User: The target is 5-hydroxyisourate hydrolase from Bacillales: MSGRLTTHVLDVSQGTPASGMRVQLRRLAADGAWQMLKEIFTNEDGRYHEPLLAGEAMAAGTYELLFDVGEYYRGSAPISFLEWVPVRFHLADPASHYHVPLLVAPGGYSTYRGS

The starting binder is a nanobody: EVQLVESGGGLVQPGGSLTLSCAASGFTANPLLVAWYRQAPGKKRELVAGVFGGGNKIYMDSVKGRFTISRDNAKNSVYLQMNSLRAEDTAVYYCAALLGLGGDRFRFYWGQGTLVTVSS

Backbone model:
């Protein structure tokens, strides 16, 4: 079985998973345009129930995850400085597992490649 | 086992200063976040300040310019310098760490808390 792409969102302002956050996945096409591949909302664990990409859908290229942090914090105190948070990354080996999480608060975030 | 032990809380007058310390042990890897949270009576626990694994710092808006978080990796300690204290800063302050557990799993670990009272 080939690789997969997954994400996990933690709301560090509360110390909990970020449930109900909209996340979009897009890929840079050969013509320089971005192609929308998927839109999901995180579940109660701050995840999606299946990989964002798996198997034959895994293709080498430049990808971007967009996390709708601004909407997630709308109506909360404190007001979020962040709007959409883009994480652009290179997927070189379609057989590998790519875990791209987001640790987020209204005033900042951190991301990294997990295992 | 991961242990976080806070110290430095106490009674302080408005406008005063206080330094909180958190002694950490049992980490098997560099934490993804070390942070101070606080909980005032009748309110939800909230992030006060944090340091991500990459060194970037984050502060809640109401404490920016007054509080400074710092980390001493050699001593495995996290500090919160609190200046220009106000009555609304009264709360129990908790040290916390977010650790990766392998794969895509994460866990928050919490100290027992140290009380800060800002009062005349």
């Amino acid at each position: 079985m080939s690789g997969r792409l997954t994400t996990h969102v933690l709301d560090v302002s509360q110390g909990t998973p970020a449930s109900g956050m909209r996340v979009q996945l897009r890929r840079l096409a050969a013509d320089g345009a971005w192609q929308m591949l998927k839109e999901i909302f995180t579940n109660e664990d701050g995840r999606y129930h299946e990989p964002l990409l798996a198997g034959e859908a895994m293709a080498a290229g430049t990808y971007e995850l967009l996390f709708d942090v601004g909407e997630y914090y709308r109506g909360s105190a404190p007001i979020s400085f962040l709007e959409w948070v883009p994480v652009r990354f290179h997927l070189a080996d379609p057989a590998s597992h790519y875990h791209v999480p987001l640790l987020v608060a209204p005033g900042g975030y951190s991301t990294y490649r997990g295992s | 086992e991961v242990q976080l032990v806070e110290s430095g809380g106490g009674l302080v007058q408005p406008g005063g200063s206080l330094t909180l310390s958190c002694a950490a042990s049992g980490f098997t890897a560099n934490p993804l976040l070390v942070a101070w949270y606080r909980q005032a009576p009748g309110k939800k626990r909230e992030l006060v300040a944090g340091v991500f694994g990459g060194g970037n710092k984050i502060y809640m808006d109401s404490v920016k310019g007054r509080f400074t978080i710092s980390r001493d990796n050699a001593k495995n300690s996290v500090y919160l310098q609190m200046n220009s204290l106000r009555a609304e800063d009264t709360a129990v302050y908790y040290c916390a760490a977010l650790l990766g557990l392998g794969g895509d799993r994460f866990r928050f670990y919490w100290g027992q808390g140290t009380l800060v009272t800002v009062s005349s």

Where do they meet?

Expert: The site spans the target's strands and loops at His8 to Gly15, Arg47, and His99 to Ser115. Both chains are numbered sequentially, without an antibody scheme. Every structure and binding outcome here is computed rather than measured.

In the binder's CDR1, Leu32 meets target Tyr112 and Leu33 meets target Val12. Framework Tyr37 and Leu47 hydrogen-bond to the target backbone at Val12 and Ser13. CDR2 contributes Phe52 and Ile58, and CDR3 contributes Leu98, Asp104, Phe106 and Phe108.

User: What happens with isoleucine in place of both Leu32 and Leu98, and glutamate in place of Arg105?

Expert: Predicted binding is reduced, so the start remains the working design. Ile32 keeps target Tyr112 and adds Leu103, while Ile98 keeps target Leu10 but loses Leu103. Position 105 only grazes target Arg47 either way. Binder Phe52 also loses target Val12 and Tyr109, suggesting that packing is disturbed beyond the changed residues.

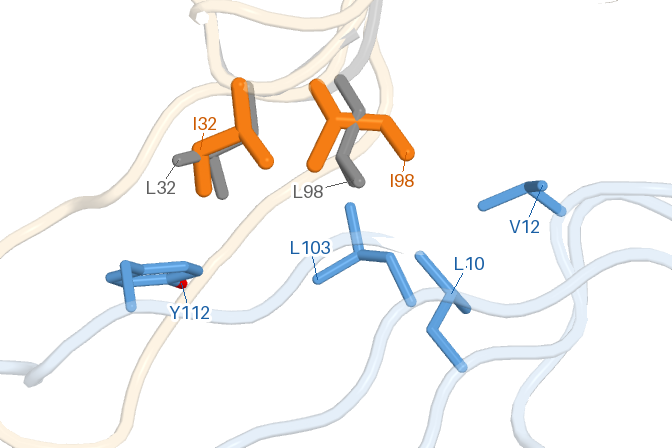
Isoleucine in place of Leu98 and Leu32, with old side chains gray, new ones orange, and target Leu10, Val12, Leu103 and Tyr112 blue. Dashes in these pictures mark polar contacts in a single prediction; the text follows the consensus of the predictions, so the two can differ.

User: And methionine in place of Phe52, tyrosine in place of Ile58 and valine in place of Leu98?

Expert: This variant is a poorer predicted binder. Phe52 lies against target Val12, Leu103, Tyr109 and Ser110, whereas methionine merely brushes Ser110. Tyr58 gives up target Gly107 and Gly108, and Val98 loses target Leu103. Packing thins at each position, so the blame cannot be assigned to one.

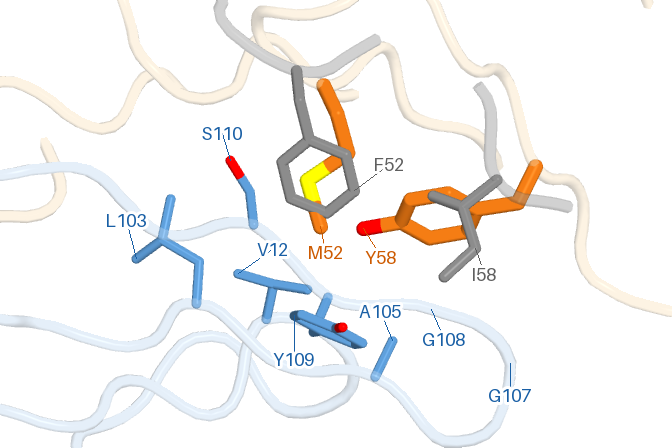
Methionine in place of Phe52 and tyrosine in place of Ile58, with target Val12, Leu103 and Gly107 to Ser110.

User: What about methionine in place of Leu32 and isoleucine in place of Phe106?

Expert: Predicted binding is essentially unchanged, and neither change is kept. Met32 still meets target Tyr112, while Ile106 retains target His8 and Leu10 and adds Pro101. Both positions seem to tolerate another hydrophobic side chain.

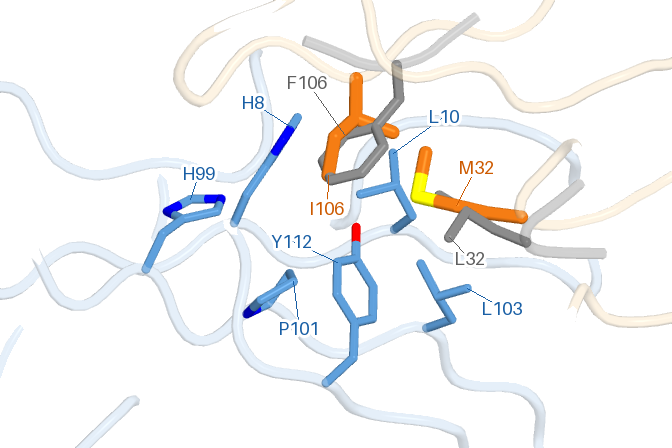
Isoleucine in place of Phe106 and methionine in place of Leu32, with target His8, Leu10, Pro101 and Tyr112.

User: Methionine in place of Leu98, with serine in place of Phe106?

Expert: The pair is inferior by the score. Small, polar Ser106 loses the ring's contacts with target His8 and Leu10, Met98 loses target Leu103, and the binder shifts on the target. Poorer coverage of this largely hydrophobic patch is a plausible cause.

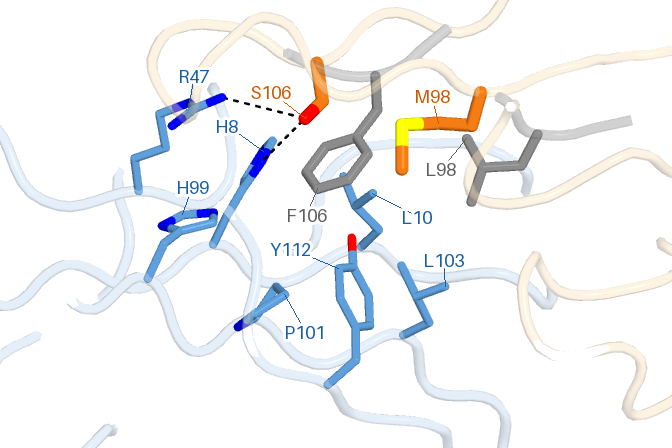
Serine in place of Phe106 and methionine in place of Leu98, with target His8, Leu10 and Leu103.

User: How does serine in place of both Phe52 and Arg105 fare?

Expert: Predicted binding is greatly reduced. Ser52 holds none of the phenyl ring's contacts, while Ser105, like arginine, only skims target Arg47. The missing ring is the likelier cause, and new framework contacts with target Gln14 do not compensate.

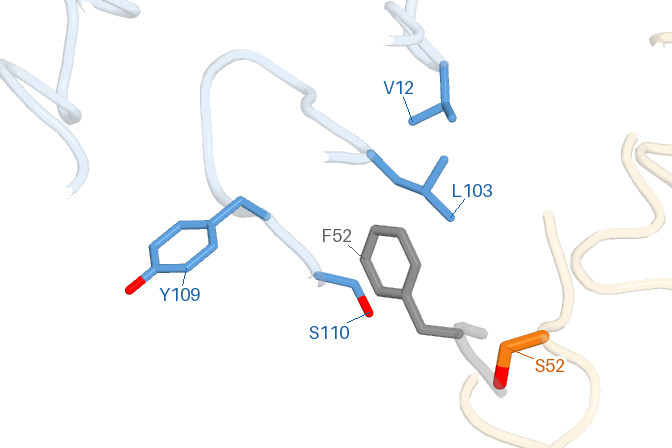
Serine in place of Phe52, with target Val12, Leu103, Tyr109 and Ser110.

User: What of aspartate in place of Leu98, serine in place of Asp104 and glutamine in place of Arg105?

Expert: This is a far poorer predicted binder. It cannot be placed reliably on the target, so its contacts are unknown. Leu98 originally rests on target Leu10 and Leu103, where a charge would probably be costly to bury, and serine cannot reproduce Asp104's salt bridge to target Arg47.

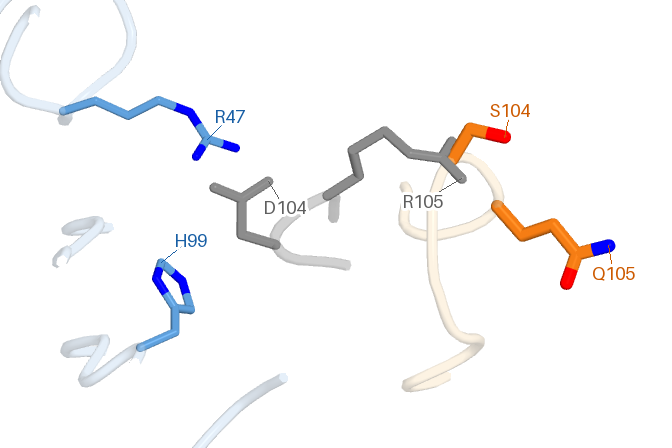
Serine in place of Asp104 and glutamine in place of Arg105, overlaid on the earlier design's pose, with target Arg47 and His99.

User: And tryptophan in place of Phe106, with tyrosine in place of Phe108?

Expert: Predicted binding is improved, and this becomes the working design. Trp106 keeps the packing against target His8 and Leu10, reaches Pro17 and hydrogen-bonds to His8. Tyr108 sits on target Gly15 as phenylalanine does. The larger indole, with its hydrogen-bond donor, may suit this partly polar surface, although neither change is tested alone.

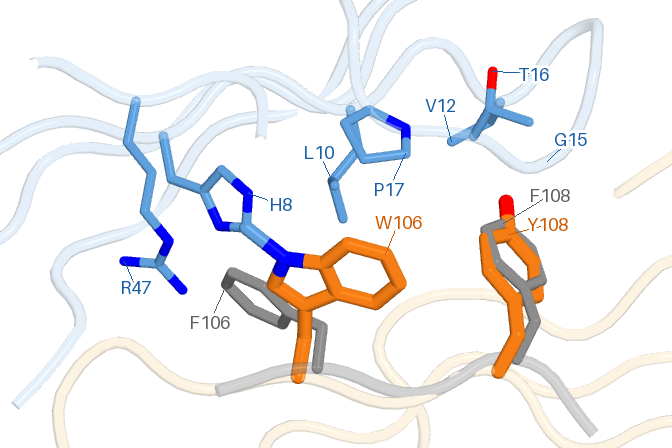
Tryptophan in place of Phe106 and tyrosine in place of Phe108, with target His8, Leu10, Gly15 and Pro17.

User: Tyrosine in place of Phe52 and threonine in place of Asp104?

Expert: By the score, that is inferior to the new working design. Tyr52 keeps target Leu103 and Ser110 but loses Val12 and Tyr109, so even an added hydroxyl may fit badly. Thr104 hydrogen-bonds to target Arg47 but lacks the salt bridge. Either change could be responsible.

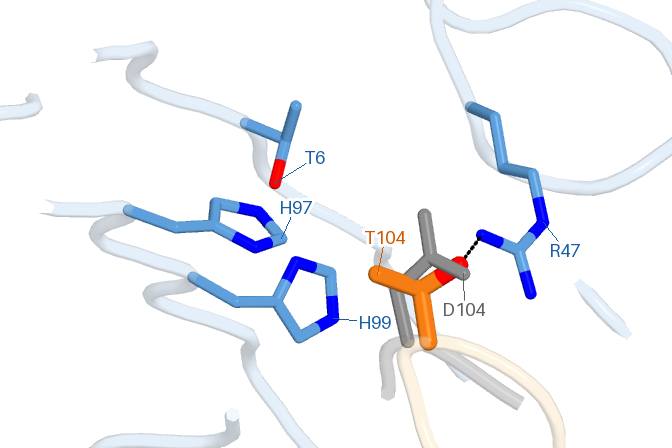
Threonine in place of Asp104, with target Arg47 and His99.

User: What about tryptophan in place of Asp104 and serine in place of Tyr108?

Expert: Together they reduce predicted binding. Trp104 spreads over target Thr6, His97 and His99 but forfeits the salt bridge to Arg47, and Ser108 no longer reaches target Gly15. The added packing apparently falls short of offsetting those losses.

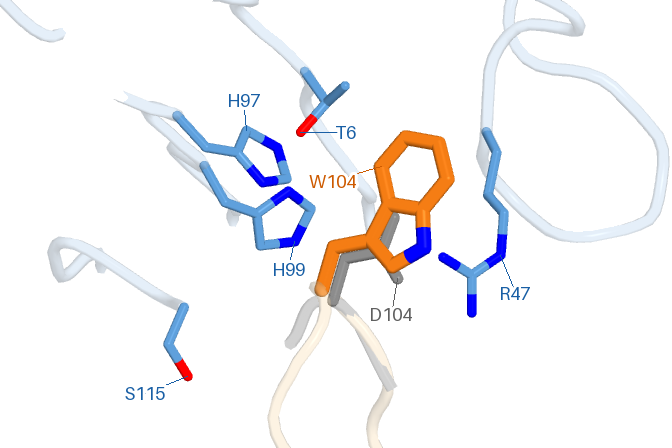
Tryptophan in place of Asp104, with target Thr6, Arg47, His97 and His99.

User: Arginine in place of Asn56, valine in place of Ile58 and glutamine in place of Leu99?

Expert: The result is a poorer predicted binder. Val58 exchanges packing on target Gly107 and Gly108 for a glancing contact with Ala105. Arg56, like asparagine, hardly reaches the target, and binder position 99 has no lasting contact before or after. The contacts do not settle which change matters.

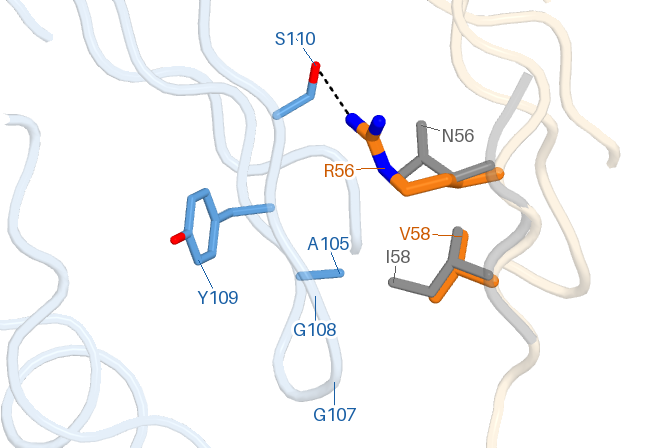
Valine in place of Ile58 and arginine in place of Asn56, with target Ala105 and Gly107 to Ser110.

User: And proline in place of Lys57, again with valine in place of Ile58?

Expert: Predicted binding is about the same, so the working design stays. Position 57 remains off the interface, and the shorter Val58 only brushes target Ala105, Gly107 and Gly108. Valine thus seems tolerable, which casts suspicion on its companions in the previous variant.

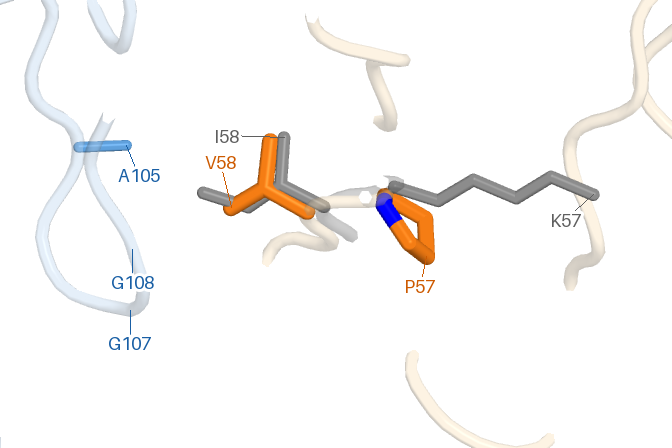
Valine in place of Ile58 and proline in place of Lys57, with target Ala105, Gly107 and Gly108.

User: What does glutamine in place of Asn56 do?

Expert: It leaves predicted binding effectively unchanged and is not kept. Asparagine's faint contact with target Tyr109 disappears, suggesting that it contributes little in this design.

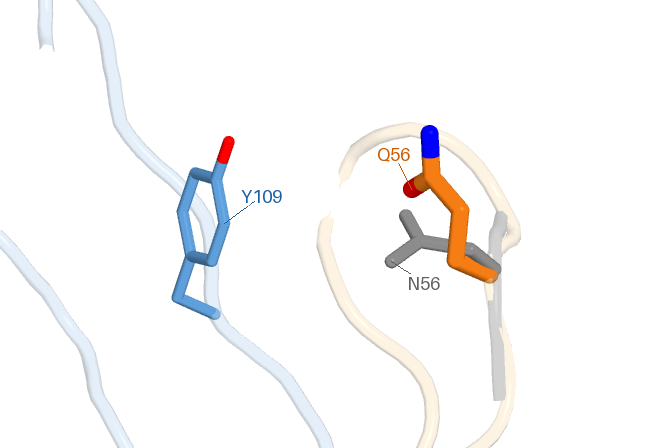
Glutamine in place of Asn56, with target Tyr109.

User: Phenylalanine in place of Leu33, with serine in place of Phe52?

Expert: This variant is far inferior by the score. Phe33 meets target Val12 just as leucine does, while Ser52 retains only a trace of contact with target Ser110. A ring at binder position 33 apparently cannot stand in for the one at 52.

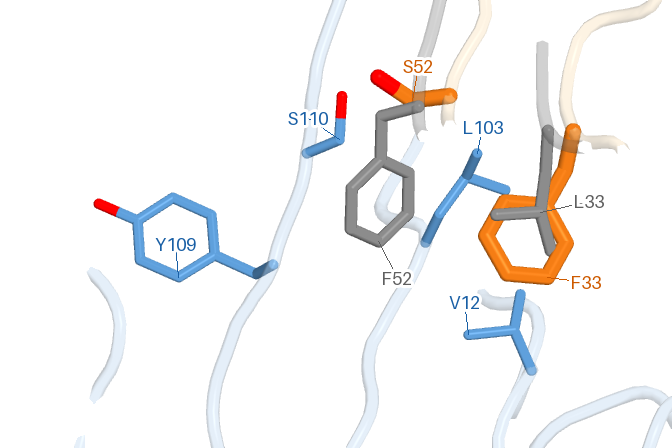
Serine in place of Phe52 and phenylalanine in place of Leu33, with target Val12, Leu103, Tyr109 and Ser110.

User: How about glutamine in place of Ile58?

Expert: Predicted binding is reduced. Gln58 keeps target Gly107, adds Ala105 and hydrogen-bonds to the Gly108 backbone. However, binder Phe52 loses target Tyr109, and binder Trp106 moves its hydrogen bond from target His8 to Tyr112. An amide must shed water to enter an interface, and its new bond may not repay that cost.

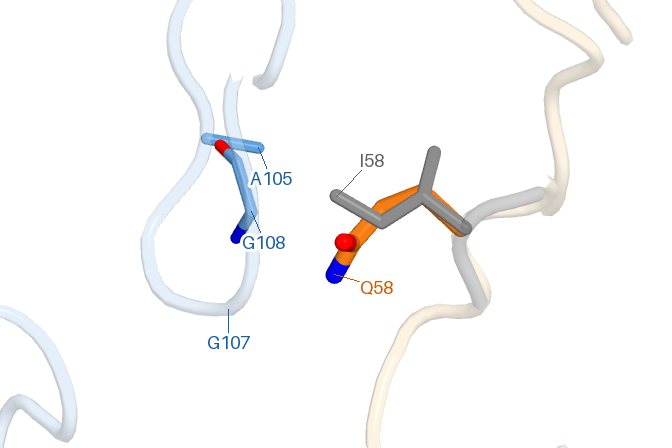
Glutamine in place of Ile58, with target Ala105, Gly107 and Gly108.

User: Leucine in place of Lys57, valine in place of Ile58 and asparagine in place of Asp104?

Expert: This is a better predicted binder, and all three changes carry forward. Asn104 loses the salt bridge, but its backbone still bonds to target Arg47 and it still rests on target His99. It also gains a hydrogen bond to the backbone of target Ser115, perhaps because an amide can donate where a carboxylate cannot.

Leu57 stays clear of the target and Val58 touches it only lightly, yet neighboring Asn56 now bonds to the backbone of target Tyr109. The gain could come from either loop.

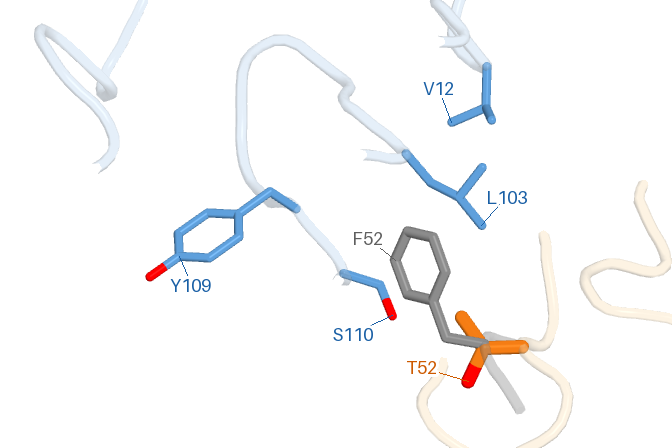
Threonine in place of Phe52, with target Val12, Leu103, Tyr109 and Ser110.

User: Stepping back to the working design just before those three changes, what about threonine in place of both Phe52 and Gly103?

Expert: That variant, which precedes them in order, has greatly reduced predicted binding and is not kept. Thr103 settles against target Ser115, which glycine only grazes, but Thr52 loses all the ring's packing. As with serine, a small polar residue seems unable to cover that patch. The design carrying Leu57, Val58 and Asn104 is the one that continues.

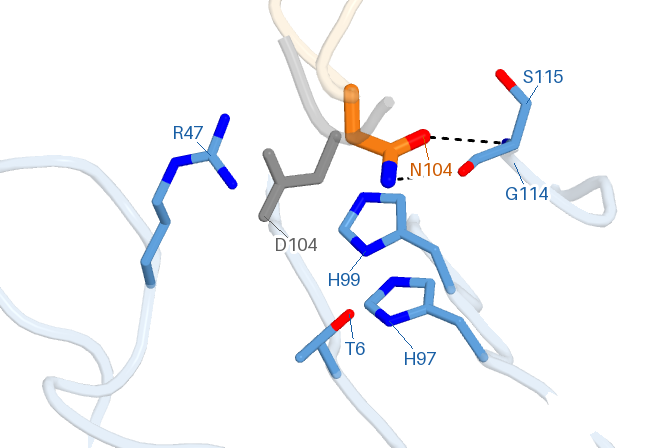
Asparagine in place of Asp104, with target Arg47, His99, Gly114 and Ser115.

User: What happens with proline in place of Gly102?

Expert: It is superior by the score and joins the working design. Neither residue makes a lasting target contact, but binder Val58 now rests on target Gly107, and binder Asn104 on target Gly114. Proline restricts a backbone that glycine leaves flexible, so it may hold CDR3 in a suitable shape.

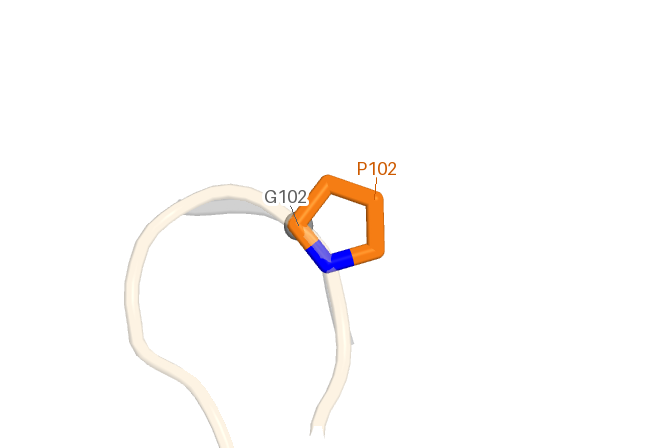
Proline in place of Gly102, with no target residue near enough to draw.

User: And glutamine in place of Asn104?

Expert: That reduces predicted binding. Gln104 keeps target Arg47 and His99 and gains a hydrogen bond to His97, but leaves Gly114 and Ser115. The extra methylene seems to carry the amide away from the end of the target chain.

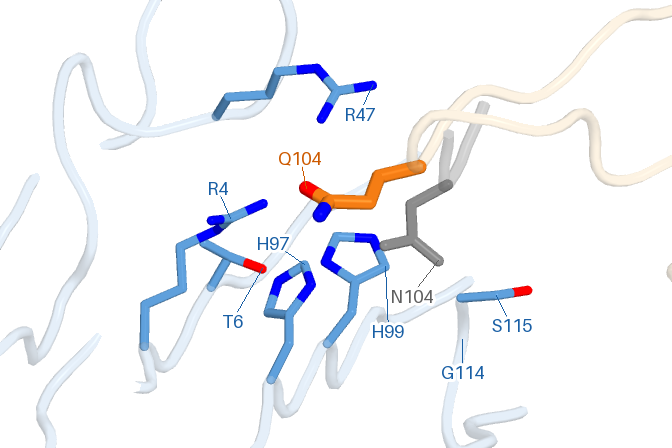
Glutamine in place of Asn104, with target Arg47, His97, His99, Gly114 and Ser115.

User: Serine in place of Asn104?

Expert: This makes a poorer predicted binder. Ser104 preserves the backbone bond to target Arg47 and the contact with His99, but also loses Gly114 and Ser115. With both a longer and a shorter polar residue falling behind, asparagine's reach appears to matter.

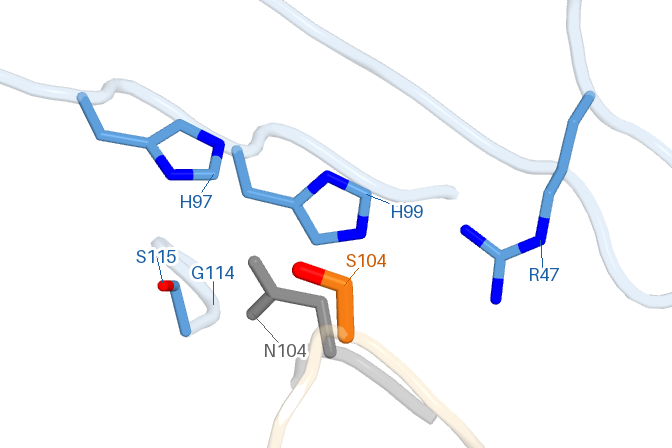
Serine in place of Asn104, with target Arg47, His99, Gly114 and Ser115.

User: Which design is best overall?

Expert: The one carrying Leu57, Val58, Pro102, Asn104, Trp106 and Tyr108 is a far better predicted binder than the start, with a confidently modelled interface.

Its sequence is: EVQLVESGGGLVQPGGSLTLSCAASGFTANPLLVAWYRQAPGKKRELVAGVFGGGNLVYMDSVKGRFTISRDNAKNSVYLQMNSLRAEDTAVYYCAALLGLPGNRWRYYWGQGTLVTVSS

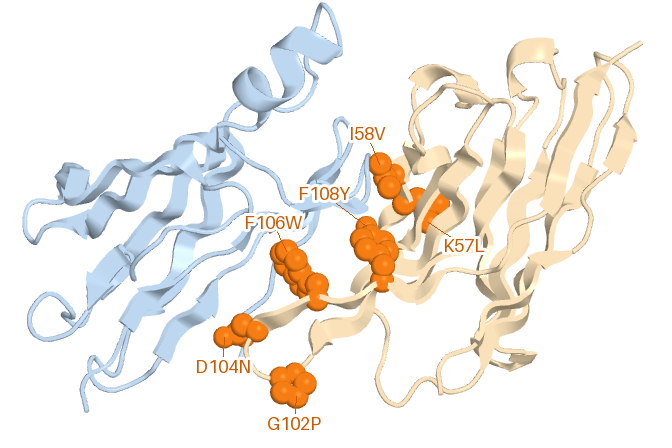
The whole final complex, with the target pale blue, the binder pale orange and side chains that differ from the start as orange spheres.

User: What does this target want from a binder?

Expert: The predictions favor hydrophobic cover over target Leu10, Val12 and Leu103. Binder Phe52 spans target Val12, Leu103, Tyr109 and Ser110, and binder Leu98 bridges target Leu10 and Leu103. Position 106 suits a bulky hydrophobic residue: in the final design, tryptophan covers target His8 to Leu10, Pro101 and Leu103 and hydrogen-bonds to Tyr112. Aromatic Tyr108 lies beside it on target Leu10 and Gly15.

Around that core, they favor hydrogen bonds to the target backbone from binder Tyr37, Leu47, Asn56 and Asn104, with no need for a salt bridge to target Arg47. They also favor proline at binder position 102 and isoleucine or valine at 58, while the leucines at 32 and 33 can stay.

They argue against small polar residues at 52, glutamine at 58, and glutamine or serine at 104. Replacing Leu98 or putting serine at 106 or 108 also looks unfavorable, although these, like the changes at 52, appear only in combination with others.